# Designing a minibinder for a rodent aldo-keto reductase

Target, rodent aldo-keto reductase family 1 member C13-like: VPKSKSLEAANLAIDAGFHHIDTAFAYQVEEEIGQAIQSKIKAGVIKREDMFITTKLWCTCFRPELVRPALERSLKNLQLDYVDLYIMHYPVPMKAGDDDFPSDNEGKLLLDSVDFCDTWEALEKCKDAGLVRSIGVSNFNHKQLERILNKPGLKY

Starting binder, 69 residues: LLRRLSISADDLTDEQLLRLLREVRSEGWRTSLRFEDGFPVYYASSPDGRRLRVEFYRNGESISREERQ

Here is the predicted structure of the unmutated complex.
């Protein structure tokens, strides 16, 4: 998607009175959305607290030590001090690195053995730190959801 | 229960789209802008269960839709 179209779409939503914008790090449009939000705040069209902003943790950052740096990168892109909702994009941990789709020579995704319940604990710490209001998951099936819900010490 | 709404992008300017989105918002619909695989899509859901889905960008065109429940 052209960067100018992502910016235009966000501007139109805000001008129309939409309060909710749902994006993800993997879509590579966070900077454009951040520009739209800041422009409309500066113009007095909205206040930050009027908006509900969702973004998503990408699968190559599911190692617990990578979660907060990933959220902070998204916050920098969005030009926000916090997001309202931060969710695991897919229940599929992938090999950490600069490649968003790490693959072998045959095009097969390189998966990671990270337990996403440990990823969830790192997200809980991000919420405790005030970087996100709510945390969640996306594209999880029933059994994957039960693993999180039955996690010992579940806080959220 | 819900009618699918289809509007050709050839029939909508940015001003017409803004008016549509403002009208839906003023009628009390729940609205959001959601980027699906990086493509912006406007969503609206009425209190009585009607739904609208407008793809802002697809090959340079906009398409309005009402999703079925």
């Amino acid at each position: 998607v052209p960067k100018s179209k992502s910016l235009e779409a966000a501007n139109l939503a805000i001008d129309a009175g939409f309060h909710h914008i749902d994006t993800a790090f993997a879509y590579q449009v966070e900077e454009e959305i951040g520009q739209a939000i800041q422009s409309k705040i500066k113009a007095g069209v909205i206040k930050r607290e009027d908006m509900f902003i969702t973004t998503k943790l990408w699968c190559t950052c599911f190692r617990p030590e990578l979660v907060r740096p990933a959220l902070e990168r998204s916050l920098k892109n969005l030009q926000l001090d916090y997001v309202d909702l931060y969710i695991m994009h897919y229940p599929v941990p992938m090999k950490a690195g600069d490649d968003d789709f790490p693959s072998d020579n045959e095009g097969k995704l390189l998966l990671d053995s990270v337990d996403f319940c440990d990823t969830w604990e790192a997200l809980e710490k991000c919420k405790d730190a005030g970087l996100v209001r709510s945390i969640g998951v996306s594209n999880f099936n029933h059994k994957q959801l039960e693993r999180i819900l039955n996690k010992p010490g579940l806080k959220y | 229960l819900l009618r699918r709404l289809s509007i050709s992008a050839d029939d909508l300017t940015d001003e017409q789209l803004l008016r549509l989105l403002r009208e839906v918002r003023s009628e009390g619909w729940r609205t959001s802008l959601r980027f699906e695989d990086g493509f912006p899509v406007y969503y609206a859901s009425s209190p009585d269960g009607r739904r609208l889905r407008v793809e802002f960008y697809r090959n340079g065109e906009s398409i309005s839709r009402e999703e079925r429940q």

The target site includes a helical face with Ala9, Leu12, Ala13 and Ala16, a loop from Gly17 to His19, a strand from His20 to Asp22, and nearby Tyr27, Val29 and Ile33. The binder meets it with a helix and several strands. Below, residues belong to the binder unless marked as the target's.

All structures and binding outcomes here are computed, not measured.

## Candidate 1

Is Leu18 to Phe with Thr31 to Phe a gain, a loss or neutral for predicted binding?

Result: A large loss. Leu18 normally rests against target Leu12, Asp15 and Ala16, and Thr31 against target Phe18. The variant cannot be placed reliably, perhaps because one or both rings crowd the interface.

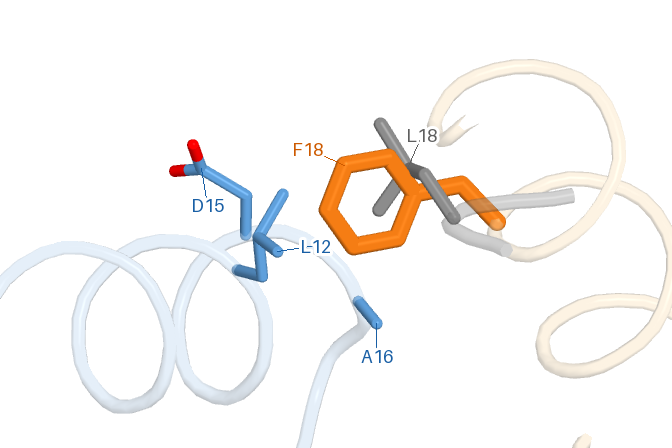
Leu18 to Phe, with the old side chain gray, the new one orange, and target Leu12, Asp15 and Ala16 blue. Here and below, any dashes link polar atoms that lie close in one sampled model; the text goes by what most predictions agree on, which may be fewer bonds.

## Candidate 2

Does Arg25 to Val with Glu61 to Arg reduce predicted binding?

Result: No, it greatly increases it, and both mutations are carried forward. Val25 gives up arginine's hydrogen bonds to target Gly17 and His19 but still lies against target Gly17 and Phe18. A compact nonpolar group may suit this loop, although position 61, without a stable contact before or after, could also contribute.

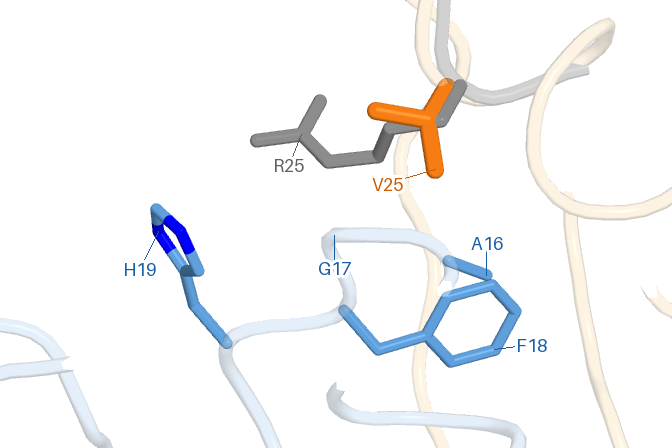
Arg25 to Val beside target Ala16, Gly17, Phe18 and His19.

## Candidate 3

Would Leu17 to Glu with Phe39 to Ile hurt the binder's modelled grip?

Result: Yes, severely. On the helix, Glu17 nearly loses leucine's contact with target Leu12, while Ile39 still meets target Val1. Placing a charge beside a nonpolar patch is a plausible cause.

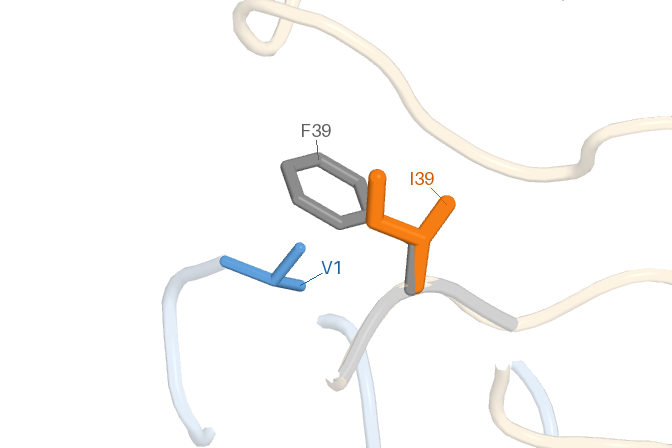
Phe39 to Ile beside target Val1.

## Candidate 4

Gain, loss or neutral: what is predicted for Thr31 to Trp with Pro40 to Leu?

Result: A large loss. Thr31 touches target Phe18, and Pro40 target Val1 and Ala9. With both enlarged, no dependable binding arrangement emerges. Crowding or the loss of proline's backbone restraint could be responsible.

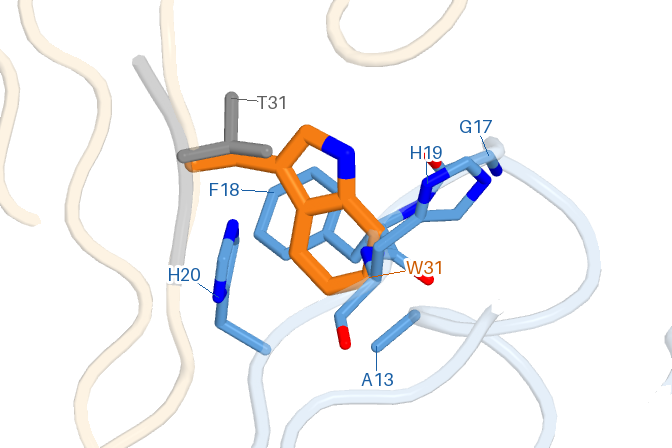
Thr31 to Trp, overlaid on the earlier pose, near target Gly17, Phe18 and His19.

## Candidate 5

Does Leu33 to His with Arg34 to Lys reduce computed binding?

Result: Yes, sharply. Leu33 sits against target Ala10, Ala13 and Ile21 while its backbone pairs with the target strand, and Arg34 forms a salt bridge with target Asp22. The variant's placement is uncertain. Since lysine keeps the charge, polar histidine in a nonpolar spot is the likelier problem.

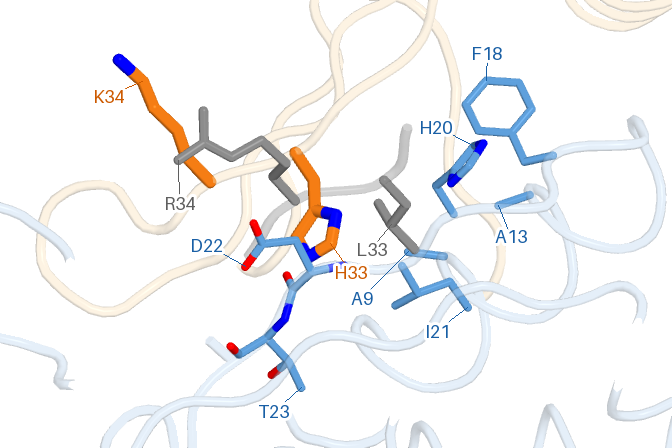
Leu33 to His and Arg34 to Lys, overlaid on the earlier pose, near target Ala13, Ile21 and Asp22.

## Candidate 6

Would Tyr42 to Phe with Arg61 to Tyr weaken the predicted hold on the target?

Result: No, it should stay about level, and neither mutation is kept. Phe42 loses the hydrogen bond to the target Ala9 backbone but retains ring contacts with target Ala9, Leu12, Ala13 and Phe18. Tyr61 reaches target Leu12 as Leu17 and Leu18 leave it, possibly an even trade.

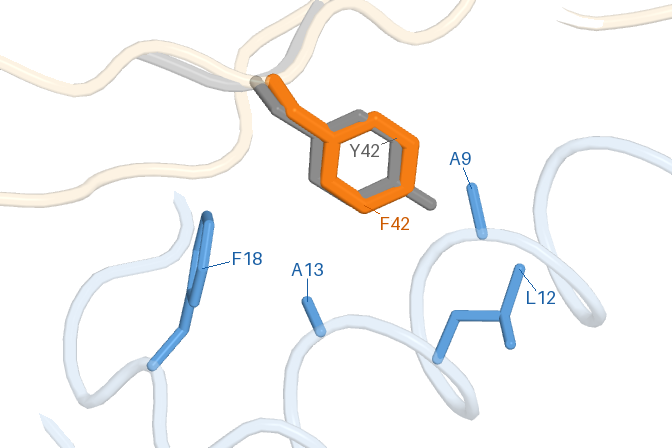
Tyr42 to Phe among target Ala9, Leu12, Ala13 and Phe18.

## Candidate 7

Is Glu36 to Phe with Tyr43 to Met a gain, a loss or neutral for modelled binding?

Result: Neutral, so the best design so far stands. Before and after, position 36 has no lasting contact and position 43 only grazes target Phe18, which may explain the tolerance.

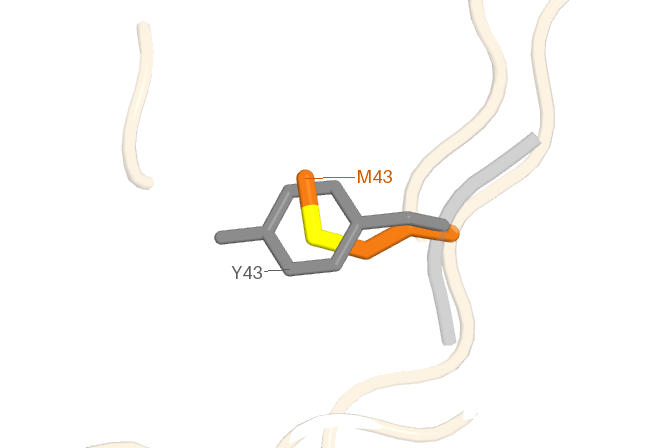
Tyr43 to Met, with no target residue near enough to draw.

## Candidate 8

Does Leu21 to Phe with Phe35 to Tyr reduce predicted binding?

Result: No, it holds, though neither mutation is adopted. Phe21 keeps target Phe18 and adds target Leu12. Tyr35 stays against target Tyr27, Val29 and Ile33, adding target Ile21 and a hydrogen bond to the target Ser6 backbone. The extra contacts bring no evident benefit.

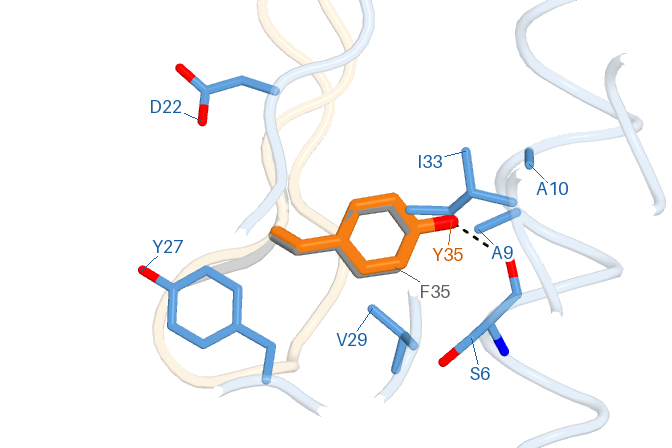
Phe35 to Tyr near target Ser6, Tyr27, Val29 and Ile33.

## Candidate 9

Would Leu2 to Phe with Tyr42 to Phe hurt the computed grip?

Result: No, it should hold steady, leaving the best design so far unchanged. Neither residue at loop position 2 engages the target consistently. Phe42 again preserves the ring contacts, suggesting that the hydroxyl is dispensable.

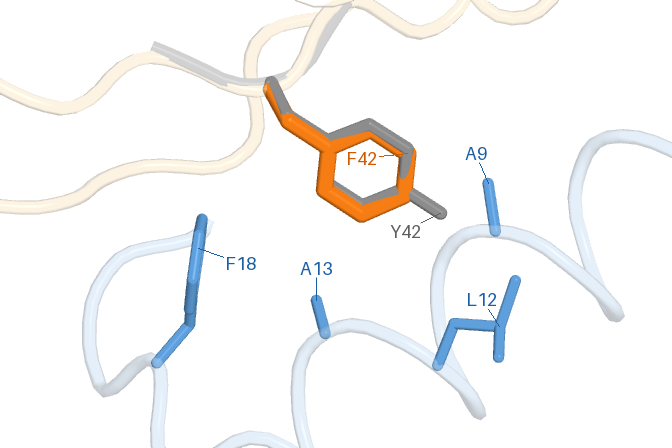
Tyr42 to Phe facing target Ala9, Leu12, Ala13 and Phe18.

## Candidate 10

Gain, loss or neutral: what is expected from Arg22 to Tyr with Val25 to Leu?

Result: A large predicted loss. Tyr22 loses arginine's hydrogen bond to the target Asp15 backbone and only brushes target Ala16. Leu25 gains contact with that alanine, but Leu17 and Leu18 part from target Leu12, suggesting a less well seated helix.

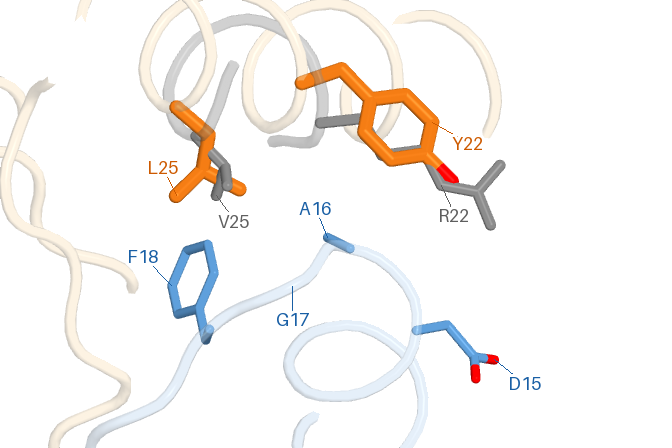
Val25 to Leu and Arg22 to Tyr along target Asp15, Ala16, Gly17 and Phe18.

## Candidate 11

Does Tyr42 to Phe with Asn59 to Asp reduce modelled binding?

Result: No, it is about the same, and the pair is not kept. Phe42 covers the same nonpolar patch as tyrosine, and loop position 59 finds no regular target partner with either side chain.

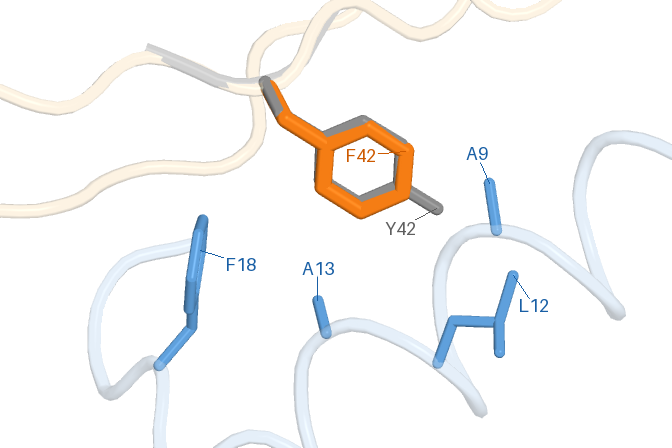
Tyr42 to Phe against target Ala9, Leu12, Ala13 and Phe18.

## Candidate 12

Would Leu18 to Met, Arg34 to Lys and Phe35 to Arg loosen the predicted grip?

Result: Yes, greatly. The mutations alter residues touching target Leu12, Asp22 and the Tyr27, Val29 and Ile33 cluster, and no trustworthy complex emerges. Swapping Phe35 for a charge in that largely nonpolar cluster looks costly, but its effect is not isolated.

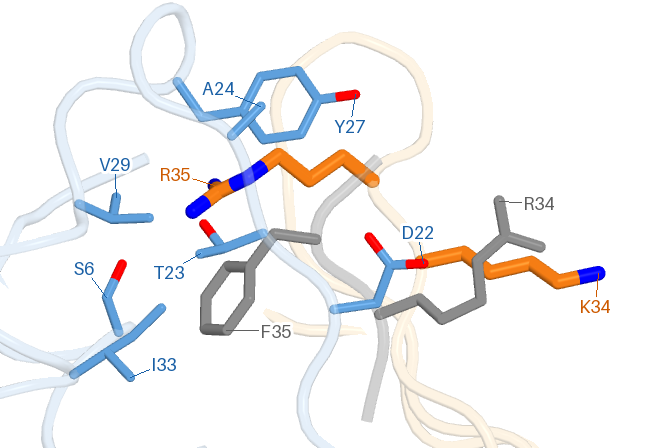
Phe35 to Arg and Arg34 to Lys, overlaid on the earlier pose, near target Asp22, Tyr27, Val29 and Ile33.

## Candidate 13

Is Val25 to Met with Asn59 to Asp a gain, a loss or neutral for computed binding?

Result: A loss. Met25 still touches target Gly17 and Phe18, but Leu18 loses target Leu12. Asp59 makes no stable contact and is tolerated in candidate 11, so methionine's length is the likelier cause.

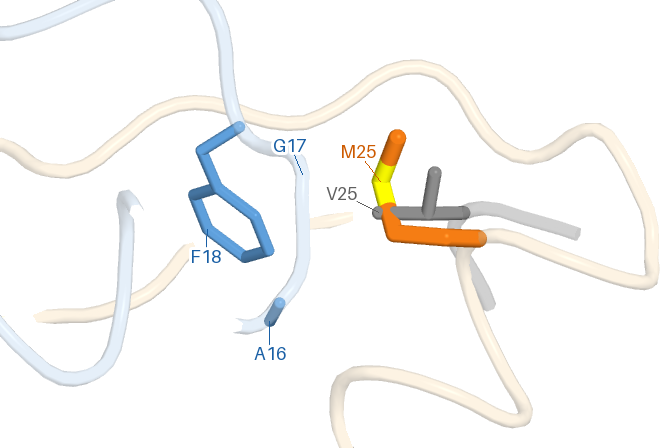
Val25 to Met beside target Ala16, Gly17 and Phe18.

## Candidate 14

Do Val25 to Gln, Asp37 to Tyr and Pro40 to Lys reduce predicted binding?

Result: Yes, by a wide margin. Val25 and Pro40 normally make compact nonpolar contacts, while Asp37 just skims target Tyr27. Longer polar groups may fit poorly at 25 and 40, but the variant's position is too uncertain to tell.

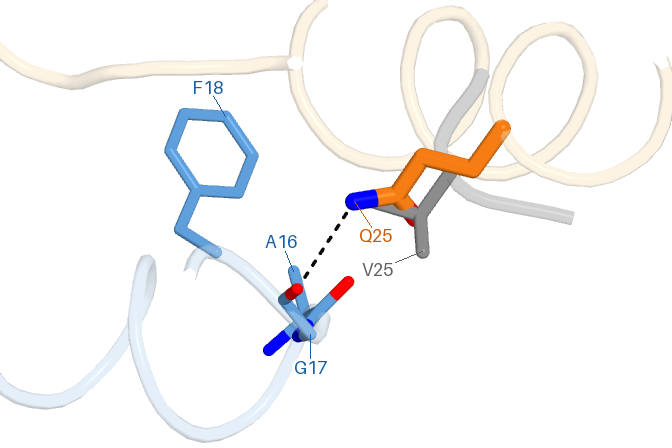
Val25 to Gln beside target Ala16, Gly17 and Phe18.

## Candidate 15

Would Leu21 to Trp with Glu36 to Lys hurt the modelled grip?

Result: Yes, it would weaken it. Trp21 touches target Phe18 as leucine does, position 36 remains unengaged, and Phe56 loses target Ala9. These contacts do not clearly explain the decline.

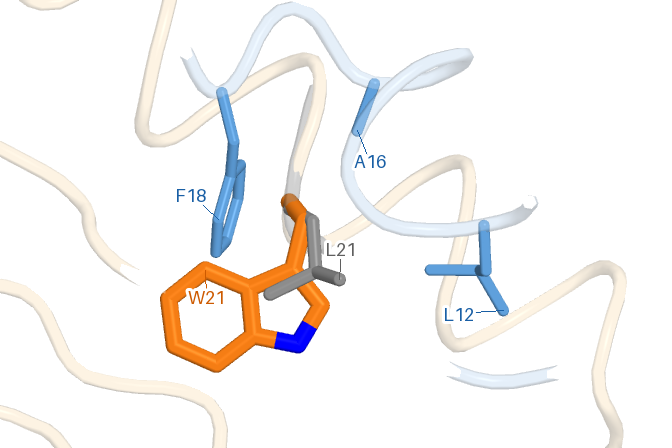
Leu21 to Trp near target Leu12, Ala16 and Phe18.

## Candidate 16

Gain, loss or neutral: what is predicted for Leu20 to Arg, Tyr42 to Phe and Asn59 to Asp?

Result: A gain, and all three join the best design so far. Phe42 keeps its ring contacts, Leu33 adds target Ala9, and Phe56 adds target Lys5 and Leu12, while Leu17 loses target Leu12. Only Arg20 distinguishes this from neutral candidate 11, so it appears to tip the balance. It has no persistent target contact, so its effect may be indirect.

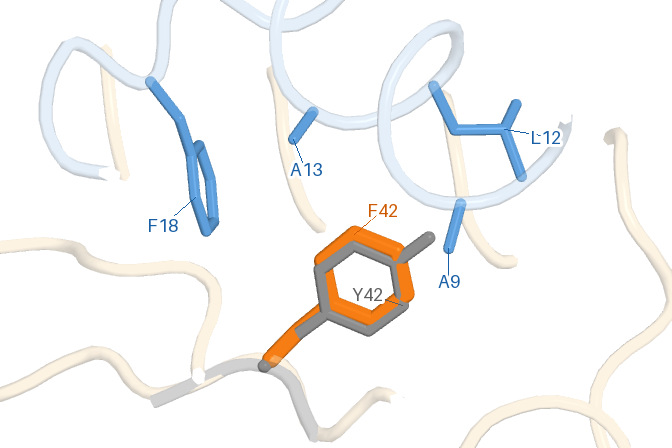
Tyr42 to Phe alongside target Ala9, Leu12, Ala13 and Phe18.

## Candidate 17

Does Thr31 to Asn with Ala44 to Asn reduce computed binding?

Result: Yes, heavily. Asn31 adds backbone hydrogen bonds to target His19 and His20, and Asn44 comes just within reach of target Phe18, but Phe56 loses target Lys5, Glu8 and Ala9. Polar amides near target Phe18 may shift the binder's sheet.

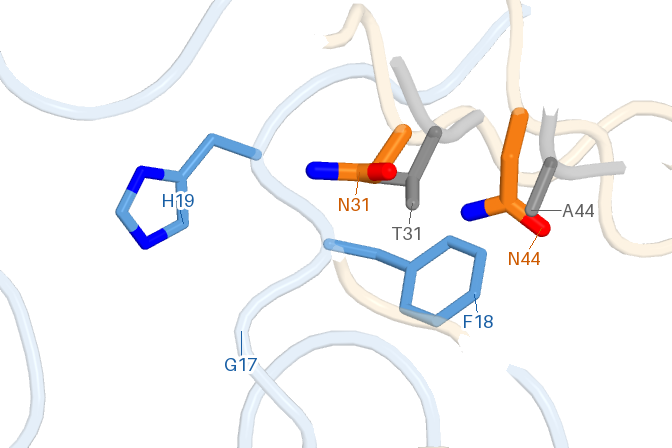
Thr31 to Asn and Ala44 to Asn near target Gly17, Phe18 and His19.

## Candidate 18

Would Ser32 to Asn, Asp37 to Pro and Phe56 to Asn hurt the predicted grip?

Result: Yes, it would weaken. Asn32 retains target His20 and Pro37 settles against target Tyr27, but Asn56 keeps little of the ring's contact with target Lys5, Glu8, Ala9 and Leu12. That lost coverage probably matters most.

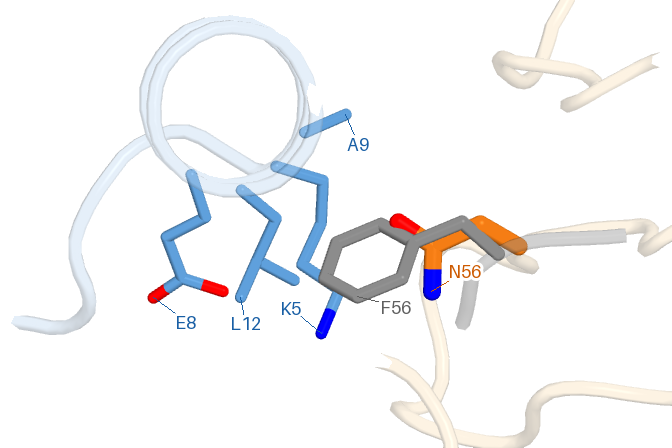
Phe56 to Asn beside target Lys5, Glu8, Ala9 and Leu12.

## Candidate 19

Are Val25 to Glu, Arg53 to Ser and Arg68 to Ala together a gain, a loss or neutral for modelled binding?

Result: A loss. Glu25 keeps target Gly17 but loses target Phe18, plausibly because a carboxylate suits the ring poorly. Positions 53 and 68 lack stable target contacts, though removing their charges could also matter.

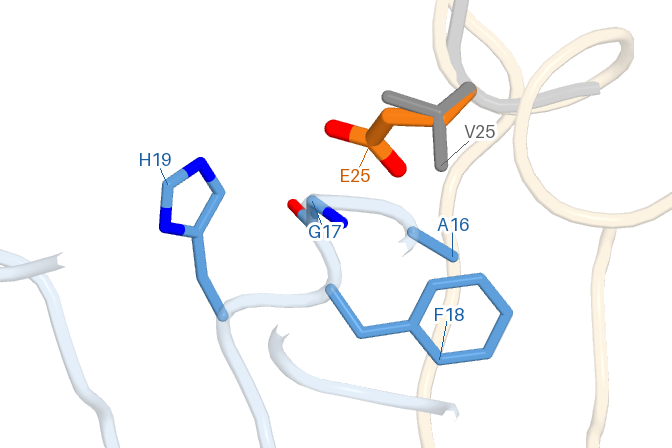
Val25 to Glu beside target Ala16, Gly17, Phe18 and His19.

## What the target wants

The best design overall is candidate 16, predicted to bind far better than the start. It carries Leu20 to Arg, Arg25 to Val, Tyr42 to Phe, Asn59 to Asp and Glu61 to Arg.

Final sequence: LLRRLSISADDLTDEQLLRRLREVVSEGWRTSLRFEDGFPVFYASSPDGRRLRVEFYRDGRSISREERQ

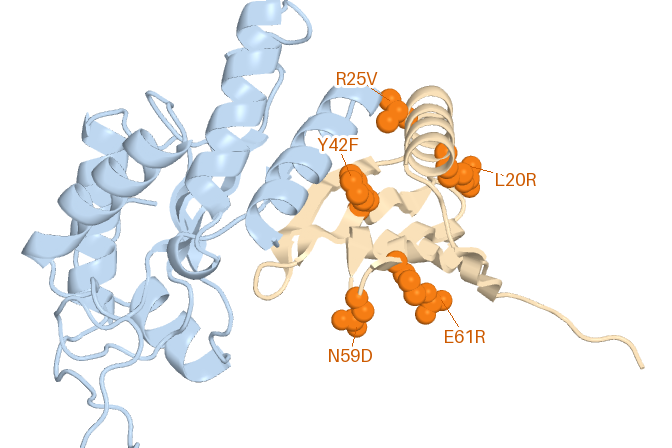
The final complex, with the target pale blue, the binder pale orange and the mutated side chains as orange spheres.

The predictions favor a binder strand paired with target His20 and Asp22, with nonpolar Leu33, Arg34 beside target Asp22, and Phe or Tyr at 35. They also favor aromatic rings at 42 and 56 against the target helix. On the binder helix, they support Leu18, Leu or Phe at 21, Arg22 and compact Val25, with Arg20 away from direct contact.

Because mutations come in groups, individual blame is tentative. Still, the predictions argue against longer or charged residues at 25, bulky or polar replacements for Thr31 and Pro40, tryptophan at 21, and polar or charged side chains at 17, 33, 35 and 56.